Interviewer: The target is a bacterial CoA-binding domain-containing protein, with this sequence: MVRPDPHPPEVFDRLRQRGPETRIAVVGASNHPEKYGNVIVRNLAAKGYSVLPVNPHETEIAGLPAWPNLESVPGPVHIVNVVVPPRVTLGVLAKAGELGLPAVWLQDGSFDDVVLEAASKAPFKTVYDACIMVASNFG

The starting minibinder is: SEEEVFRRAERAFDRLAKRLKRLHKAGKITYVELYERMKRFFKRLKRRLKRSGLAKVWKRFYKKQIGYDPQ

Folding the sequences together gives this model.
Amino acid sequence: MVRPDPHPPEVFDRLRQRGPETRIAVVGASNHPEKYGNVIVRNLAAKGYSVLPVNPHETEIAGLPAWPNLESVPGPVHIVNVVVPPRVTLGVLAKAGELGLPAVWLQDGSFDDVVLEAASKAPFKTVYDACIMVASNFG
Amino acid sequence: SEEEVFRRAERAFDRLAKRLKRLHKAGKITYVELYERMKRFFKRLKRRLKRSGLAKVWKRFYKKQIGYDPQ
């Protein structure tokens, strides 16, 4: 079983750069206030990041413009935060590679061994076994 | 009391966070190392509180520090 290192320093270093210049897409963003995809959007936005919610069915999430897919998100995306089931995550990894995006951050529940093996072969850095809300809390 | 346990956890967390931030600013640890030590603190505290029947105190503490209910 091949897995990437779970905590690549360069992604954590990017996350320390709070402010609108750090742009974070949230794939699996939601308007249900108890769901992980809602809480993450609100949490990161309150910290000053440019948060870019992605959801195929919503045009606005937590008061922010939302986009139907990753390829429609405007401008650079420094971190793709993933909050969808593992089967869906595989497609997100493929799209992130196709778009040349630098980093993917897999929340618990979004990966399994198949996802991690795919990530180990990808051109981007992958974070797992870390919650982006916890990691960004100490910057 | 549950309140005293909660306050002790807050004090311990604050002390650890301040120490780790100083070490990181001084270049003695990386930000990943800071994160991993804080993650270990959360895991140990969670285990201790749940074993003592204080899962409610753990949930309250985590929500205050991170901003959502733990899974």

Designer: All structures and effects on binding here are computed rather than measured, and rest on a model's assessment of the predicted interface.

Interviewer: The first mutant changes the binder's F to A at position 13 and Y to H at position 31. What happens?

Designer: It is predicted to bind far more weakly. In the starting design, F13 in helix 1 rests against target F138. Y31 in helix 2 touches target F12, R16, F138 and G139, and hydrogen-bonds to the backbone of A135 and G139. The mutant has no reliable placement on the target. Both mutations shrink an aromatic side chain next to F138, but their effects cannot be separated.

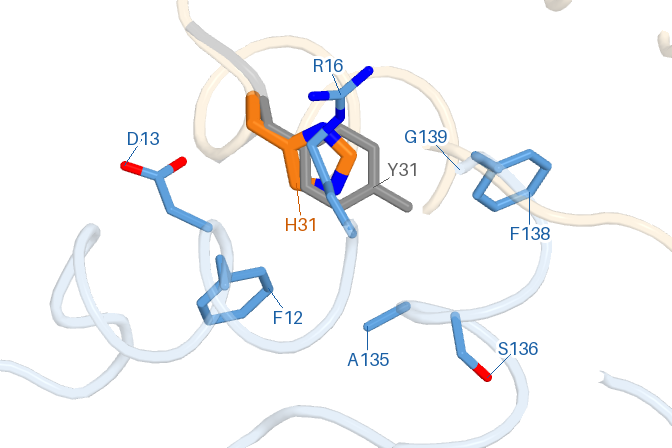
Y to H at position 31, overlaid on the earlier pose, with the old side chain gray, the new one orange and target residues including F12, R16 and F138 blue. In every panel, a dashed line is a polar contact in that particular model; some don't hold up in repeat predictions, and the text doesn't count them.

Interviewer: What about V to I at position 32?

Designer: That is predicted to weaken binding greatly. V32, in helix 2, sits against target P9 and F12. Isoleucine is also hydrophobic and only one carbon larger, yet no convincing complex emerges, which suggests there is little spare room.

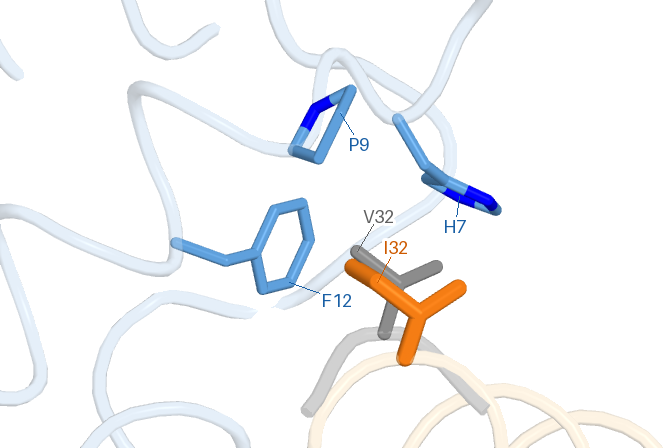
V to I at position 32, beside target H7, P9 and F12.

Interviewer: And V to K at position 32?

Designer: This mutant is also expected to be a much weaker binder, and its position on the target is uncertain. Lysine brings length and charge to a nonpolar contact. Both results fit a preference for a compact side chain against target P9 and F12.

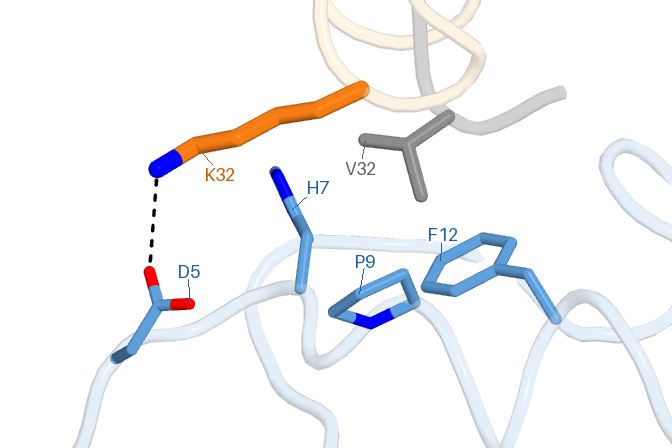
V to K at position 32, beside target D5, H7, P9 and F12.

Interviewer: What does Y to D at position 31 do?

Designer: It is predicted to weaken binding sharply, leaving no dependable pose. Aspartate could in principle pair with target R16, but it is probably too short and polar to replace a ring lying against target F12 and F138.

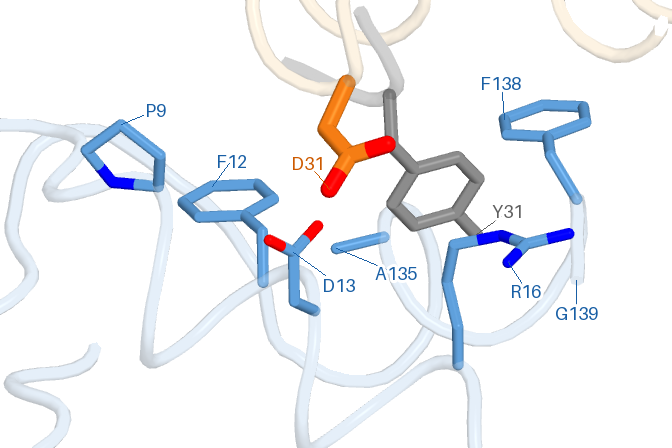
Y to D at position 31, overlaid on the earlier pose, with target F12, R16, A135 and F138.

Interviewer: How about Y to L at position 31 with F to L at position 42?

Designer: The pair is predicted to bind far more weakly, with no clear docking arrangement. Leucine keeps position 31 hydrophobic but lacks the ring and hydroxyl. F42, also in helix 2, only grazes target V134 and F138, though its replacement could contribute too.

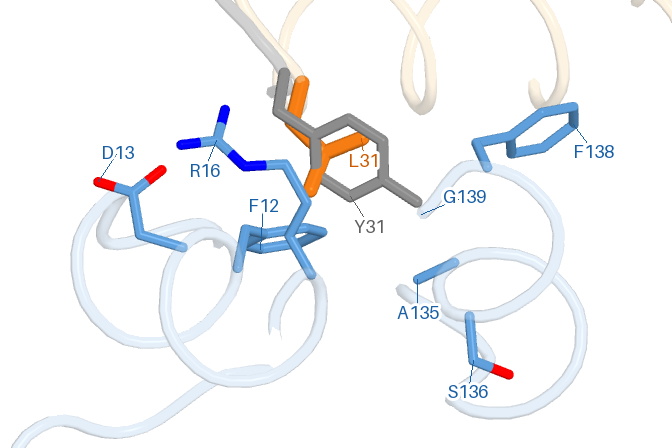
Y to L at position 31, among target F12, R16, A135 and F138.

Interviewer: What follows from H to F at position 24?

Designer: A much weaker binder is expected. H24 in helix 1 lies against target R16, and the mutant cannot be placed with confidence. A smaller, polar ring may suit that charged neighbour better, but the contacts do not explain so large an effect.

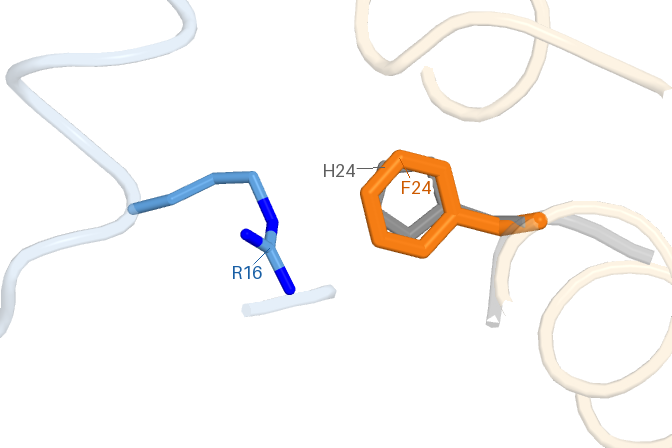
H to F at position 24, overlaid on the earlier pose, beside target R16.

Interviewer: And Y to W at position 35?

Designer: It is predicted to weaken binding severely. Y35 in helix 2 nestles among target F12, A130, V134 and A135. With tryptophan there is no trustworthy pose, perhaps because the double ring is too bulky. The starting design remains the running best.

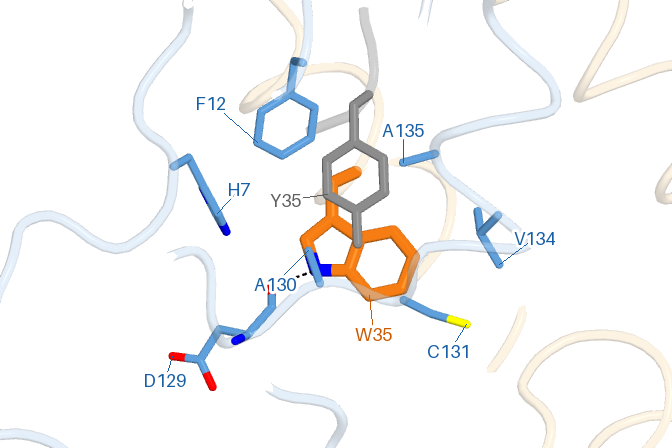
Y to W at position 35, among target F12, A130, V134 and A135.

Interviewer: What does G to N at position 67 do?

Designer: It is predicted to strengthen binding greatly, and this mutant becomes the running best. The glycine, in helix 3, only brushes target V39, whereas asparagine hydrogen-bonds to target N43. Elsewhere, binder A17 replaces F13 against target F138, Y31 trades its contacts with target G139 for a bond to the F138 backbone, and Y35 gains a bond to the backbone of target C131. The new amide may anchor helix 3 and help the whole binder settle.

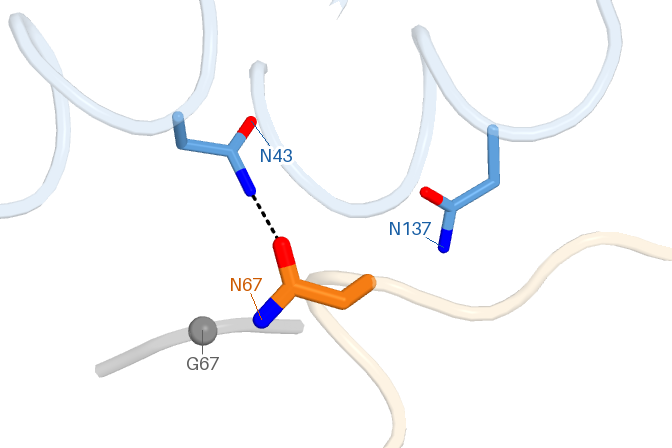
G to N at position 67, with the old binder overlaid on the new pose, beside target N43 and N137.

Interviewer: On that background, what about K to N at position 39 with I to L at position 66?

Designer: This mutant is predicted to bind more tightly, so both mutations carry forward. In helix 2, N39 keeps the hydrogen bond to the backbone of target D129 but gives up lysine's packing and salt bridge there, while binder K43 picks up a salt bridge to D129. In helix 3, L66 touches target M133 and bonds through its backbone to target N43 and K47, just as isoleucine does. Neither mutation can be credited alone.

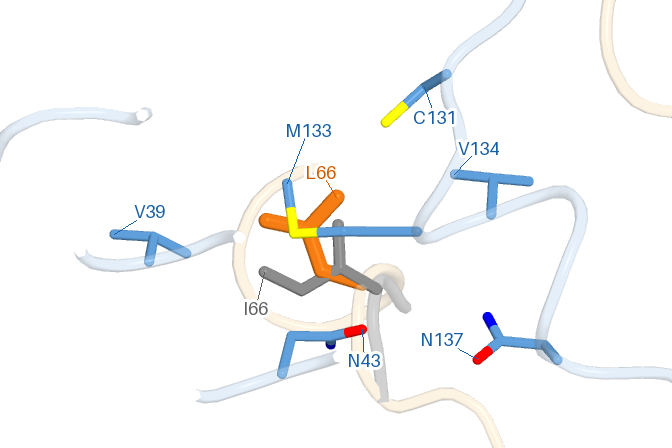
I to L at position 66, near target V39, N43, M133 and V134.

Interviewer: How does Y to S at position 68 fare?

Designer: It is expected to be a far weaker binder. In the running best, this loop tyrosine leans on target F138, while serine merely skims target N137. Binder Y35 also loses contact with target H7, and L66 its backbone bond to target K47. Serine seems too small to cover the phenylalanine.

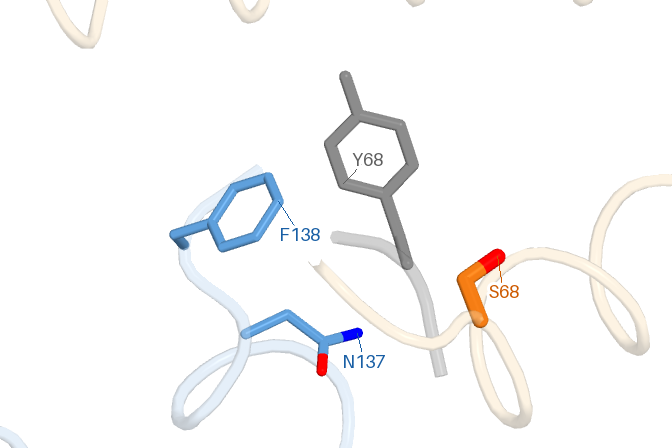
Y to S at position 68, beside target N137 and F138.

Interviewer: And Y to I at position 31?

Designer: That is predicted to weaken binding. Isoleucine still meets target R16, but loses F12, F138 and the hydrogen bond to the A135 backbone. Hydrophobicity alone apparently cannot replace tyrosine's reach and hydroxyl.

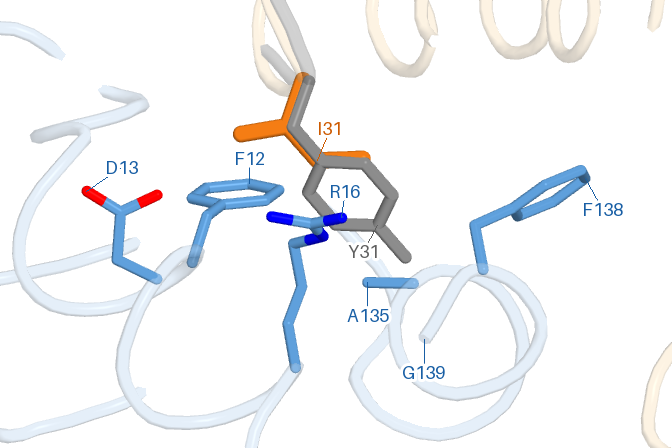
Y to I at position 31, with target F12, R16, A135 and F138.

Interviewer: What happens with Y to V at position 62?

Designer: The mutant is predicted to bind more weakly. Y62 in helix 3 rests on target V134, whereas valine makes no consistent contact with the target. It is probably too short to span the gap.

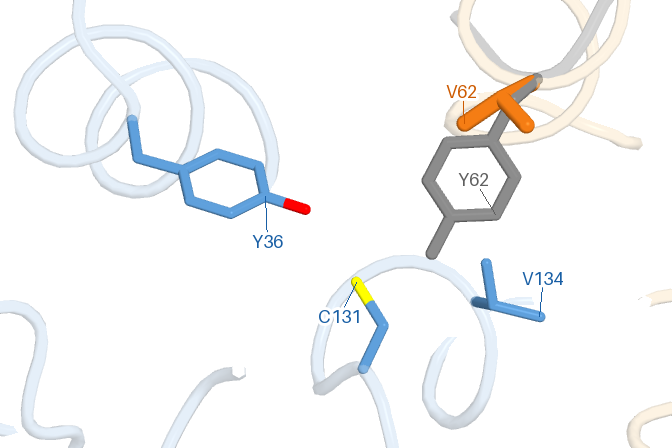
Y to V at position 62, with target Y36, C131 and V134.

Interviewer: What about Y to F at position 62 with L to S at position 66?

Designer: Together they are predicted to weaken binding greatly. F62 reaches target C131 as well as V134. S66 still touches target M133, and its backbone keeps the bond to target N43 while swapping K47 for N137. Further away, binder A17 and Y68 leave target F138 and Y35 leaves target H7, although K21 meets target F138 and Y31 meets target G139. Losing leucine's nonpolar bulk may shift the binder, but neither mutation is tested alone.

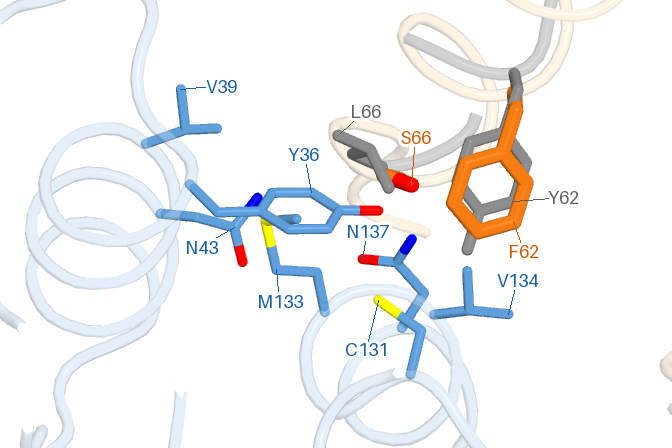
L to S at position 66 and Y to F at position 62, near target N43, C131, M133 and V134.

Interviewer: And Y to P at position 31?

Designer: A much weaker binder is expected. Proline touches target F12 and R16 but misses F138 and the A135 backbone. Binder V32 gains contact with target H7, while E36 loses its packing there, K43 its salt bridge to target D129, and L66 its bond to target K47. Besides removing the aromatic ring, proline may disturb helix 2.

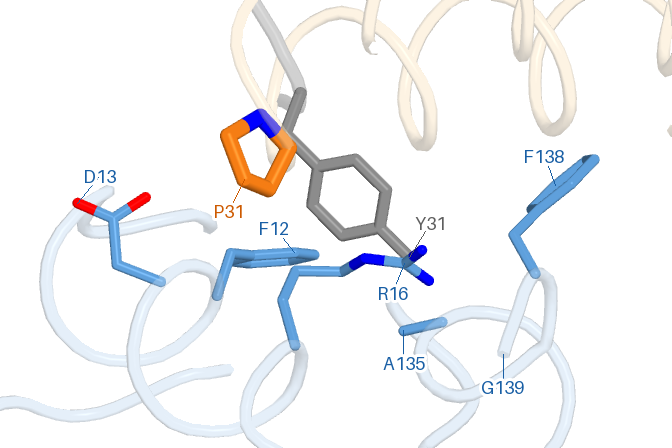
Y to P at position 31, with target F12, R16, A135 and F138.

Interviewer: What comes of V to I at position 32 with L to E at position 66?

Designer: This mutant is predicted to bind far more weakly, and no credible complex emerges. The position 32 mutation, beside target P9 and F12, is already harmful alone in the starting design. A charged glutamate next to target M133 could add to the damage, but its share is unknown.

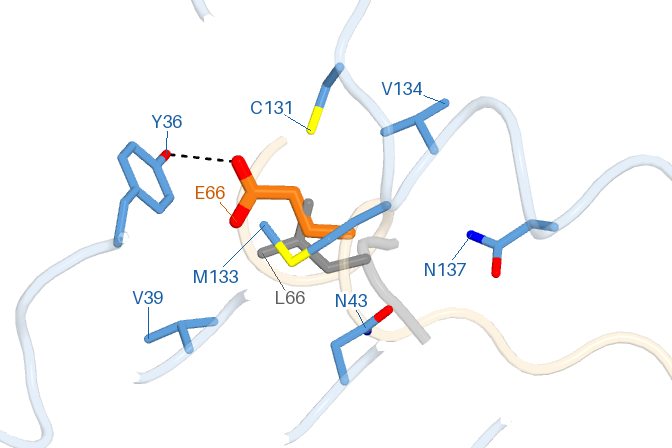
L to E at position 66, near target V39, N43, M133 and V134.

Interviewer: How about M to F at position 38?

Designer: It is predicted to weaken binding sharply. M38 in helix 2 touches both target V134 and F138. Phenylalanine keeps only F138, and binder A17 loses its contact with that residue. A flexible chain probably fits this space better than a rigid ring.

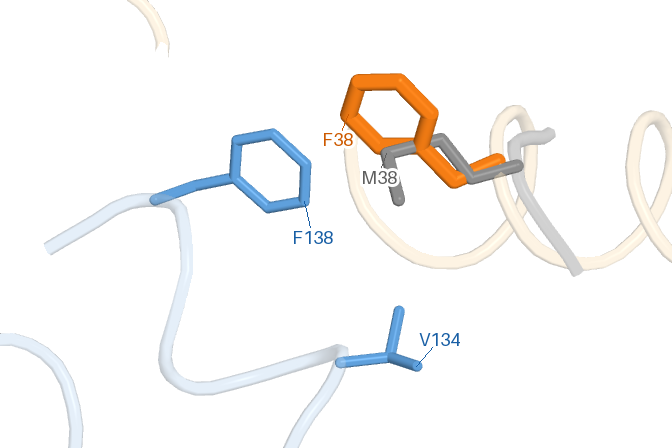
M to F at position 38, beside target V134 and F138.

Interviewer: What does E to Y at position 36 do?

Designer: The result is expected to be a far weaker binder. E36 in helix 2 lies against target H7 and hydrogen-bonds to it, while tyrosine finds no stable partner. Binder Y35 also loses H7, and the salt bridge from K43 to target D129 disappears. The carboxylate may hold this edge of the interface in place.

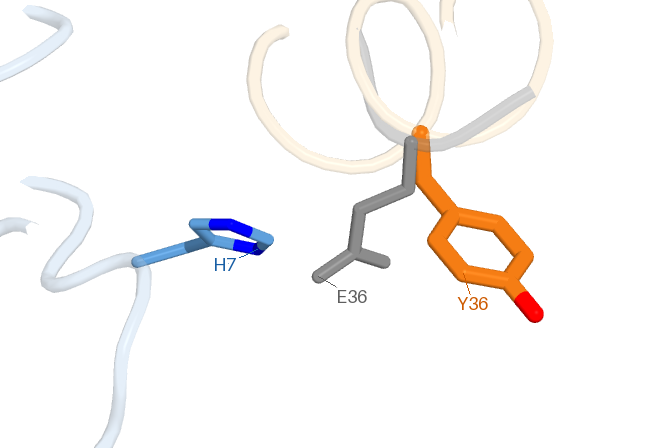
E to Y at position 36, beside target H7.

Interviewer: And Y to W at position 62?

Designer: That is predicted to strengthen binding, giving a new running best. Tryptophan keeps the contact with target V134, adds target C131 and hydrogen-bonds to target Y36, although binder Y35 loses contact with target H7. The larger ring and its NH appear to reach partners that tyrosine cannot, consistent with valine falling short.

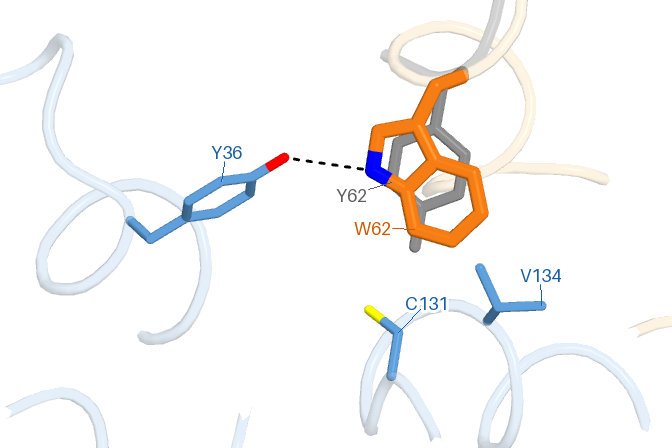
Y to W at position 62, with target Y36, C131 and V134.

Interviewer: What about Y to V at position 31 with N to L at position 39?

Designer: The pair is predicted to bind much more weakly. V31 keeps only target R16, losing F12, F138 and the bonds to the A135 and F138 backbones. L39 has no amide to bond with the backbone of target D129 and only grazes it and H7, and binder K43 loses its salt bridge. Either mutation could contribute.

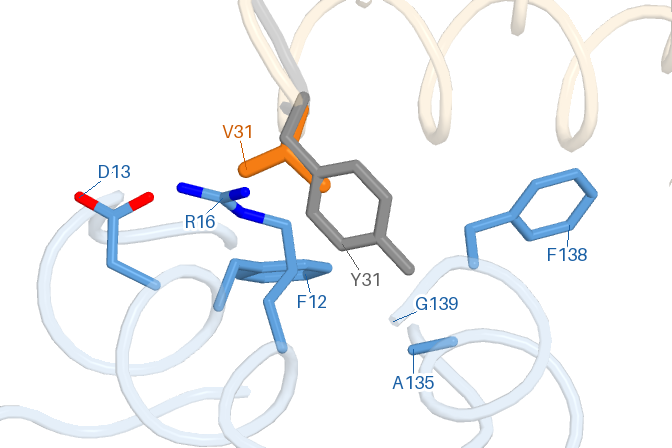
Y to V at position 31, with target F12, R16, A135 and F138.

Interviewer: Which design is best overall?

Designer: The one combining G to N at position 67, K to N at position 39, I to L at position 66 and Y to W at position 62. It is predicted to bind far more tightly than the start, with a confidently modelled interface.

Its sequence is: SEEEVFRRAERAFDRLAKRLKRLHKAGKITYVELYERMNRFFKRLKRRLKRSGLAKVWKRFWKKQLNYDPQ

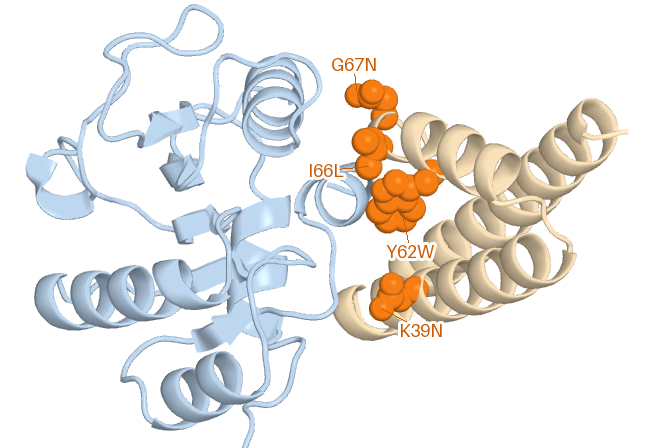
The whole final complex, with the target pale blue, the binder pale orange and the side chains that differ from the start as orange spheres.

Interviewer: So what does this target want from a binder?

Designer: The predictions favor a close fit over the target's nonpolar F12, V134 and F138, bordered by hydrogen bonds. On binder helix 2, that means tyrosines at 31 and 35, which both pack and bond to the target backbone, a compact valine at 32 and a flexible methionine at 38. The polar edge suits glutamate at 36 for target H7, and asparagine at 39 with lysine at 43 for target D129.

In helix 3 and the loop beyond, they favor tryptophan at 62 reaching target Y36, leucine at 66 against target M133, asparagine at 67 for target N43 and tyrosine at 68 over target F138.

They argue against replacing Y31, adding bulk at 32, 35 or 38, putting small side chains at 62 or 68, and exchanging H24 or E36 for a larger aromatic residue. Where added size helps, at 62 and 67, it comes with a new hydrogen bond to the target.